# Fitting an antibody to a polymer-forming cytoskeletal protein

An exposed β-strand poses a mixed chemical problem: its backbone needs hydrogen-bond partners, while the greasy and charged side chains around it need quite different company. Here that surface belongs to a polymer-forming cytoskeletal protein from Verrucomicrobiota, and the binder is an antibody Fv. All structures and binding effects below are computed predictions, not experimental findings.

Target sequence: MKSAEKMCLMPGCELRGEIFAKEDGWVGGRFFGTMVVSGRLVLSRSAEVQGILVAGSMDVELGARVQGMCFIGPQGITEWKRYRETRSSE

Starting Fv: VH: QVQLVQSGAEVKKPGASVKVSCKASGYDFNSSLIHWVRQAPGQGLEWMGTIVPSFRYTNYAQKFQGRVSMTRDTSTSTVYMELSSLRYEDTAVYYCARHKVDEIGDILINTFSSDVYWGQGTLVTVSS VL: QSVLTQPASVSGSPGQSITISCTGTSSEVGNLNYVSWYQQHPGKAPKLMIYEVSKRPSGVSSRFSGSKSGNTASLTISGLQAEDEADYYCFSYTIDGDYVFGGGTKLTVL

In silico complex, binder last:
Amino acid sequence: MKSAEKMCLMPGCELRGEIFAKEDGWVGGRFFGTMVVSGRLVLSRSAEVQGILVAGSMDVELGARVQGMCFIGPQGITEWKRYRETRSSE
Amino acid sequence: QVQLVQSGAEVKKPGASVKVSCKASGYDFNSSLIHWVRQAPGQGLEWMGTIVPSFRYTNYAQKFQGRVSMTRDTSTSTVYMELSSLRYEDTAVYYCARHKVDEIGDILINTFSSDVYWGQGTLVTVSS
Amino acid sequence: QSVLTQPASVSGSPGQSITISCTGTSSEVGNLNYVSWYQQHPGKAPKLMIYEVSKRPSGVSSRFSGSKSGNTASLTISGLQAEDEADYYCFSYTIDGDYVFGGGTKLTVL
């Protein structure tokens, strides 16, 4: 049996930095920075996120707070890179 | 012992490309985040971009978009920075800097810790 | 890409305290606690002196301290010594996912 490792940021926890997850992720705590999740990202009601979220798909429960930009879908990483390439070139 | 060894100095003509290597030893290449930083003579430090080798993630400074490419070779624990369409103002010392990231299963976490090591630098001179 | 603002130079005499400032926007400094400070002697790679605004790596003298107020981070060197003569750079992670250095400050010890 293959157990997929998933990122879990529990309520009451805070992380500042960059997270790179190859599978799924779940957020119940506070996050500042860049989070790249290849799979499904769940933001629970207690989640507070500021920065950049990149994910294959995202579920947001009522009460979650997100400030920043989200790049969601099968092409999320590609869309994030494209945004960065063009945003200052005007 | 942790060590980053960069390739030797290079002299290039305007319009050419240069590829600088940075070989890591003494720690787990897959738990690494590597910045490329340059410094022109008499000038300050300039961030060029970042590569996370085990995640196939690159993040380039806007100034270098379209001219820079960062790659890795896992079998030799080496990262590369290639800069194309060289100009006189690209004359600089190019550094790699390795930041340890935390690895939990398939998850990499960079918390901007104090565990950072720098290569010795590679002088690239652009002259005709 | 923006550049954090530092004074071009500062000077002090042995034994004095000096402070080097690093000013950015709220998205570069004020809202984030990622500011680091690097010391660089001529011909050498940079050395990390302060991380997370005010933390010192193991082996860095307690004469070096960091702080932040509003959009300005500060590096303070007390008990100034001749070997402190170097270039100093602040470095930060921005809300847009970029990393940015300050313009650098040359510290002269008289």

Antibody residues carry H: or L: for the heavy or light chain and are numbered sequentially along each; target residues have no prefix. Initially, CDR-H3 pairs with the backbone of E18, F20 and K22, CDR-H2 covers F20, and CDR-L3 reaches R84. Each variant is built on the best design so far, the parent sequence.

## H:N110R

With H:N110R in place, the binder is predicted to fall far short of the parent sequence. This CDR-H3 asparagine pairs with the backbone of E18 and makes a further hydrogen bond to it. Arginine might seem a natural partner for glutamate, but is probably too long here; no reliable pose emerges to check that.

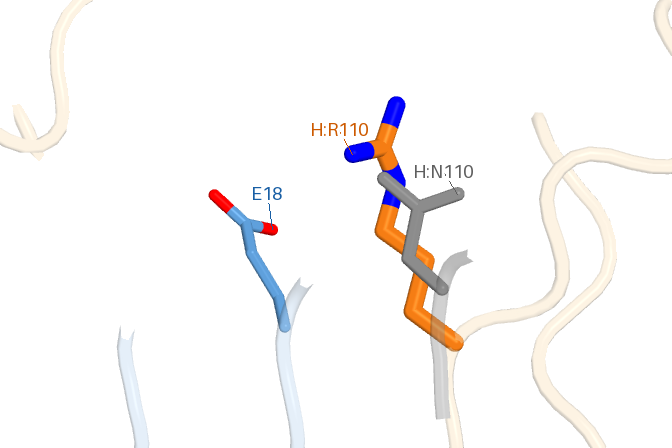
H:N110R beside E18, with the old side chain gray, the new one orange and the target blue. Only one of the repeated predictions is pictured each time, with dashes for its possible hydrogen bonds; the description keeps to bonds found in a majority of the models.

## H:L33F + L:G97D

These substitutions appear unfavorable to predicted binding. H:L33 only grazes E18, as L:G97 does T34 and R84. Added bulk or charge could be responsible, but the variant's placement is uncertain and the two effects cannot be separated.

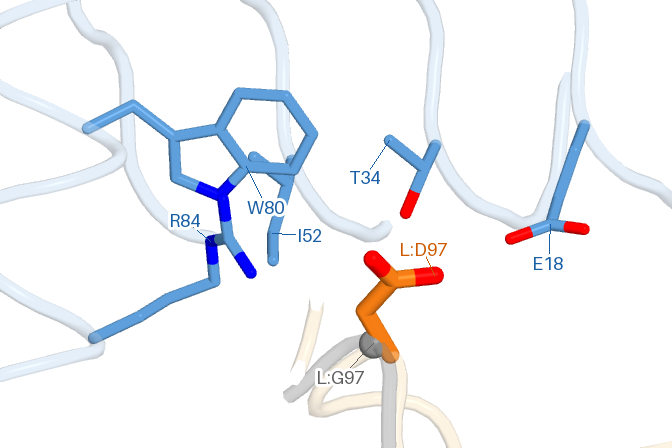
L:G97D with E18, T34, I52, W80 and R84.

## H:I107F

The H:I107F variant is expected to bind less tightly than the parent sequence. Isoleucine rests against K6 and M7. Phenylalanine, whose contacts remain unclear, is also hydrophobic, so I suspect its size or shape.

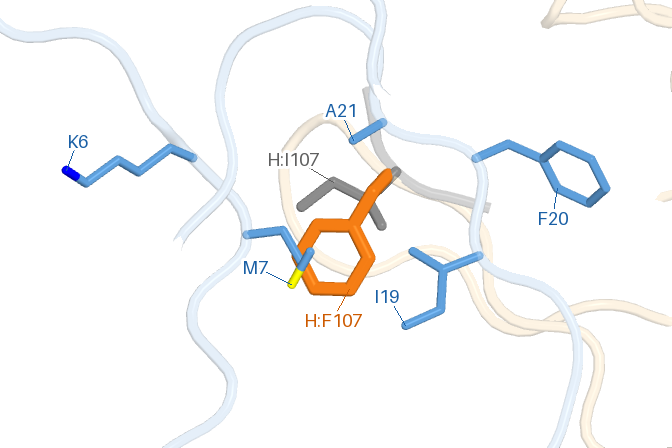
H:I107F among K6, M7, I19, F20 and A21.

## H:L108N + L:N31S

With this pair, the modelled binder underperforms the parent sequence by a wide margin and has no dependable pose. H:L108 both packs against F20 and pairs with its backbone, whereas L:N31 merely brushes R16. Losing leucine's nonpolar surface is the likelier cause, though neither change is tested alone.

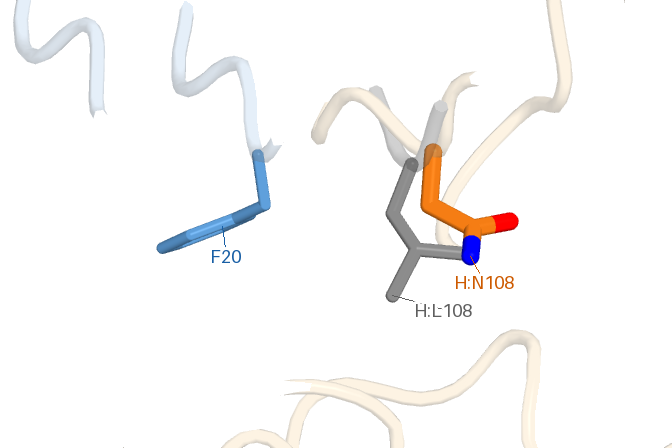
H:L108N beside F20, with the variant overlaid on the earlier pose.

## L:G97Q

L:G97Q seems to hinder computed binding. Glycine makes only glancing contact with T34 and R84, and glutamine cannot be placed with confidence. Together with the earlier aspartate, this suggests a loop that needs glycine's small size or backbone freedom.

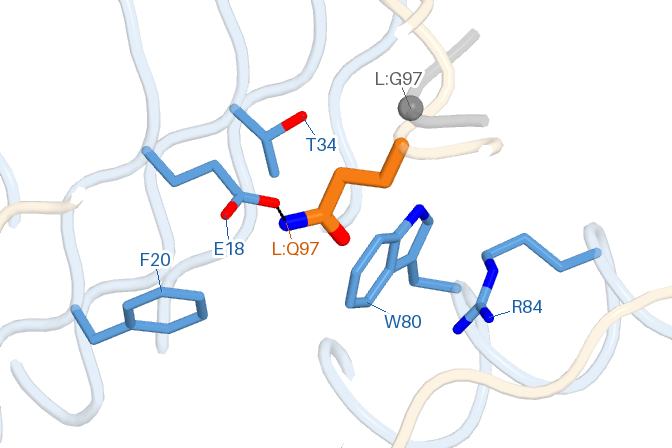
L:G97Q with E18, F20, T34, W80 and R84.

## L:Y93H

The complex with L:Y93H is predicted to be weaker than with the parent sequence. Tyrosine lies against E18 and G33 while hydrogen-bonding to T34. The shorter histidine may be unable to do both jobs, although its position is unresolved.

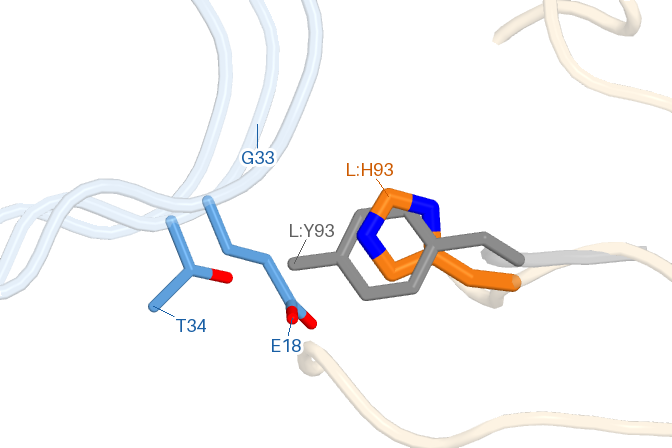
L:Y93H near E18, G33 and T34.

## H:G105K

Carrying H:G105K, the binder is computed to perform far below the parent sequence. Contacts do not explain this: the glycine has no persistent target partner, and the variant no trustworthy pose. Perhaps glycine permits a turn that positions the following CDR-H3 strand.

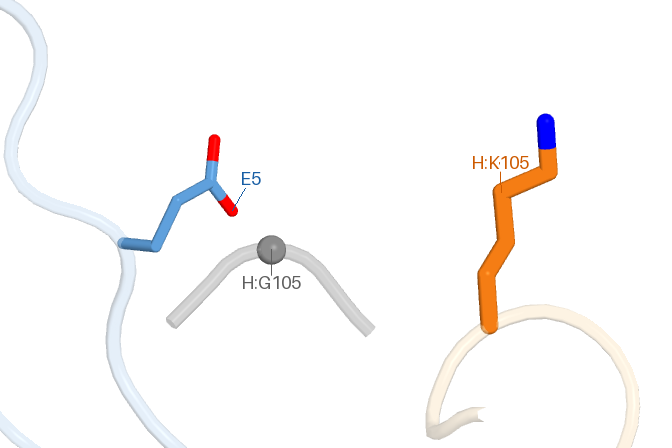
H:G105K and E5, with the variant superimposed on the earlier pose.

## H:Y57N

In the parent sequence, H:Y57N looks detrimental to predicted binding. The CDR-H2 tyrosine leans on F20, and a small amide presumably cannot replace that aromatic surface. The new arrangement is uncertain.

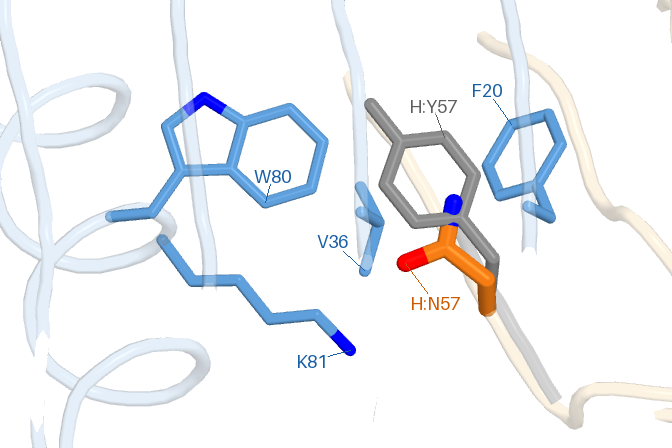
H:Y57N with F20, V36, W80 and K81.

## L:I95Y

The L:I95Y variant is modelled as binding less tightly than the parent sequence. Isoleucine sits against Q50 and G51, where a long phenolic side chain may fit poorly, though there is no settled pose to confirm it.

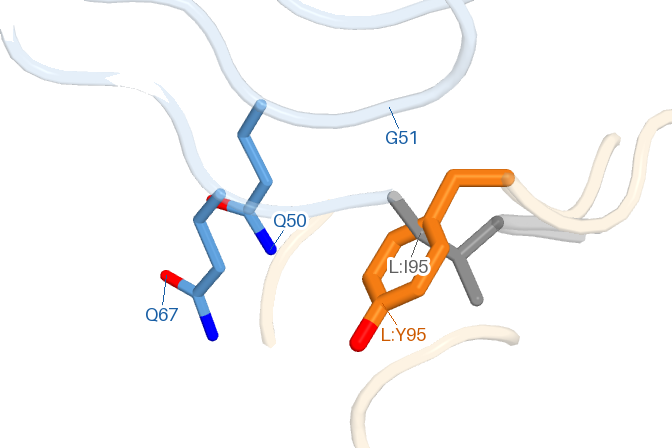
L:I95Y near Q50, G51 and Q67.

## L:I95L

With L:I95L in place, the binder is predicted to outperform the parent sequence, and the substitution is kept. Leucine retains Q50 and exchanges G51 for F32, while H:T58 gains a hydrogen bond to K81. Moving the branch point without adding volume may let the Fv seat more comfortably.

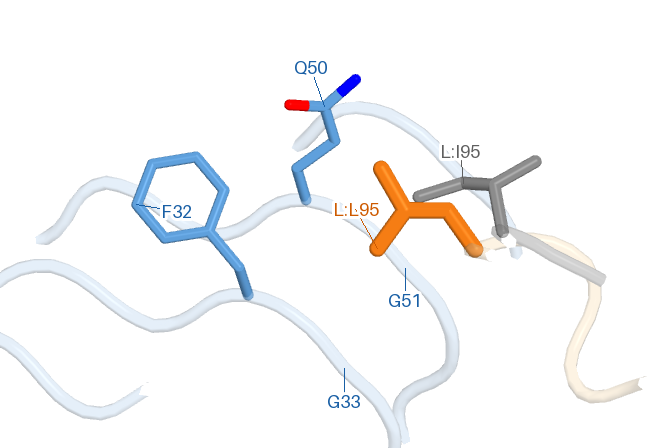
L:I95L with F32, G33, Q50 and G51.

## L:Y34F

L:Y34F appears favorable to computed binding and joins L:I95L in the parent sequence. The ring still covers R16 and G17, but its hydrogen bonds to the G17 and F32 backbone disappear, as does that from L:Y93 to the T34 backbone. These losses do not explain a gain; possibly the hydroxyl never repays the cost of shedding its water.

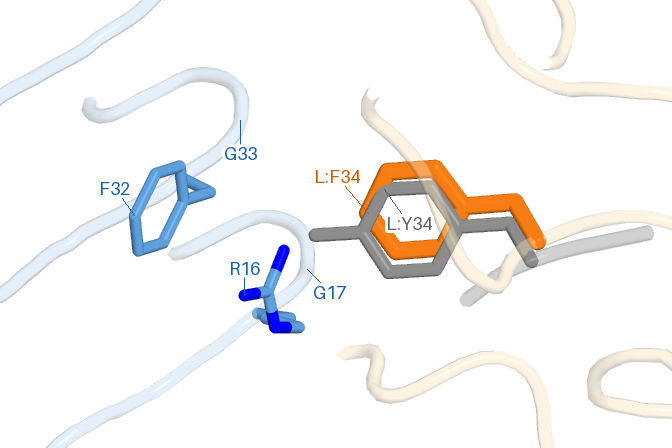
L:Y34F beside R16, G17, F32 and G33.

## H:Y57N + L:F34N

This variant is expected to hold the target less tightly than the parent sequence. H:Y57, which by now hydrogen-bonds to W80 as well as touching F20, becomes an asparagine that only contacts W80. L:N34 lets go of R16 and G17.

Elsewhere, H:T111 meets L15 and L:L32 meets F32, but H:S54 loses K22, H:F55 loses V36 and H:F112 loses E18. Removing both rings plausibly shifts the whole interface.

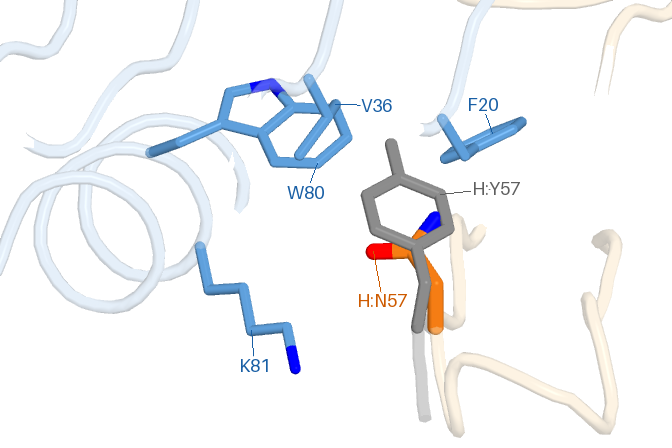
H:Y57N in the paired variant, with F20, V36, W80 and K81.

## H:V52F + H:I104R

With both in place, the binder is predicted to underperform the parent sequence. H:F52 contacts F20 as valine does, and H:R104, like isoleucine, only skims E5. However, H:S54 loses its hydrogen bond to K22 and H:F55 its contact with V36. The larger ring may displace CDR-H2, though arginine could also contribute.

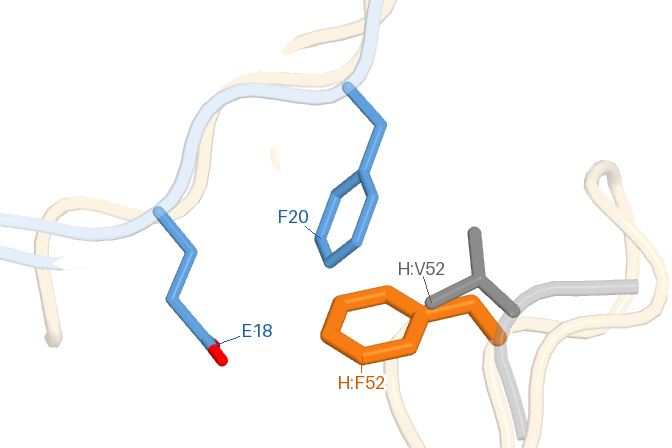
H:V52F next to E18 and F20.

## H:Y57F + H:I107T

This pair seems to benefit modelled binding, and both are carried forward. H:F57 stays on F20 and replaces the hydrogen bond to W80 with packing. H:T107 keeps M7 and adds A21. A plain ring may suit those aromatic neighbors, and compact, β-branched threonine the strand's end, but neither can take sole credit.

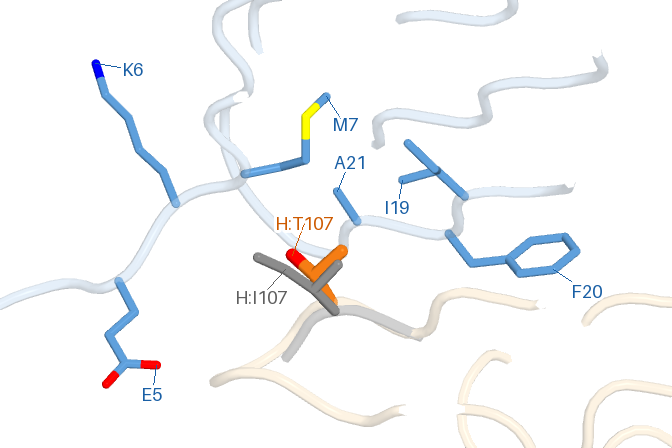
H:I107T among E5, K6, M7, I19, F20 and A21.

## L:N33Y

The complex with L:N33Y is computed to be less tight than with the parent sequence, so asparagine stays. Both side chains lie against R16, leaving the difference unexplained by contacts.

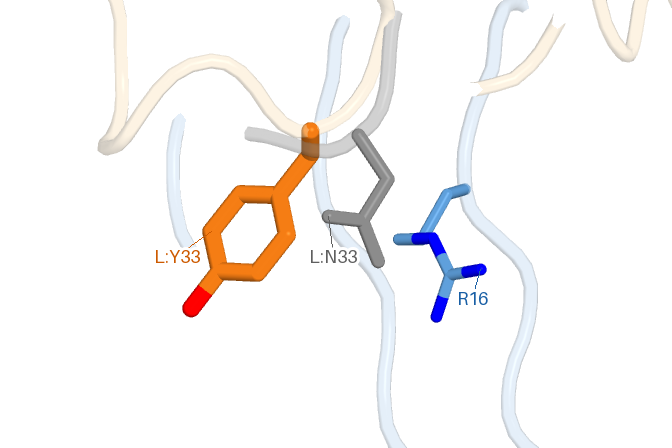
L:N33Y beside R16.

## H:Y57F + H:I107T + L:Y34F + L:I95L

The best design combines these four substitutions. It is predicted to bind far better than the starting Fv, with moderate confidence in its interface.

Final Fv: VH: QVQLVQSGAEVKKPGASVKVSCKASGYDFNSSLIHWVRQAPGQGLEWMGTIVPSFRFTNYAQKFQGRVSMTRDTSTSTVYMELSSLRYEDTAVYYCARHKVDEIGDTLINTFSSDVYWGQGTLVTVSS VL: QSVLTQPASVSGSPGQSITISCTGTSSEVGNLNFVSWYQQHPGKAPKLMIYEVSKRPSGVSSRFSGSKSGNTASLTISGLQAEDEADYYCFSYTLDGDYVFGGGTKLTVL

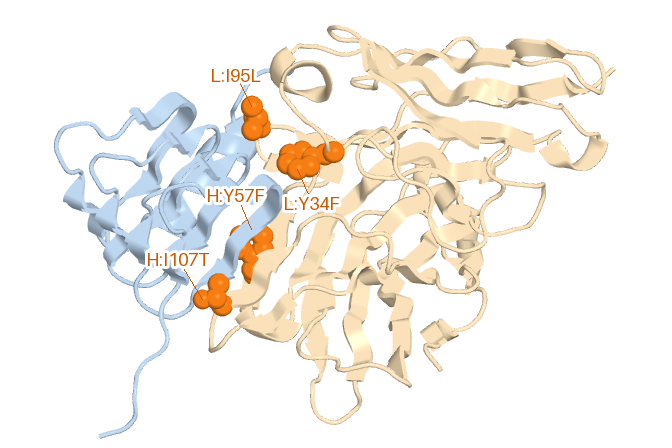
The final complex, with the target pale blue, the binder pale orange and the substituted side chains as orange spheres.

## What this target asks of a binder

The predictions favor a CDR-H3 that pairs with the target's backbone through H:D106, H:L108 and H:N110, with leucine against F20 and a short amide at E18. Around F20 they favor small H:V52 and aromatic H:F55 and H:F57; beside M7, compact H:T107.

On the light chain, they favor a ring without a hydroxyl at L:F34, tyrosine at L:Y93 to reach T34, and aliphatic L:L95, which in the final model rests on Q50 and G51. L:D98 forms salt bridges to R84 and R87, though it is never varied.

They argue against replacing the glycines H:G105 and L:G97, putting bulky residues at H:107, H:110 or L:95, and trading hydrophobic packing for asparagine. The predicted gains come from modest changes of shape and polarity that add no bulk.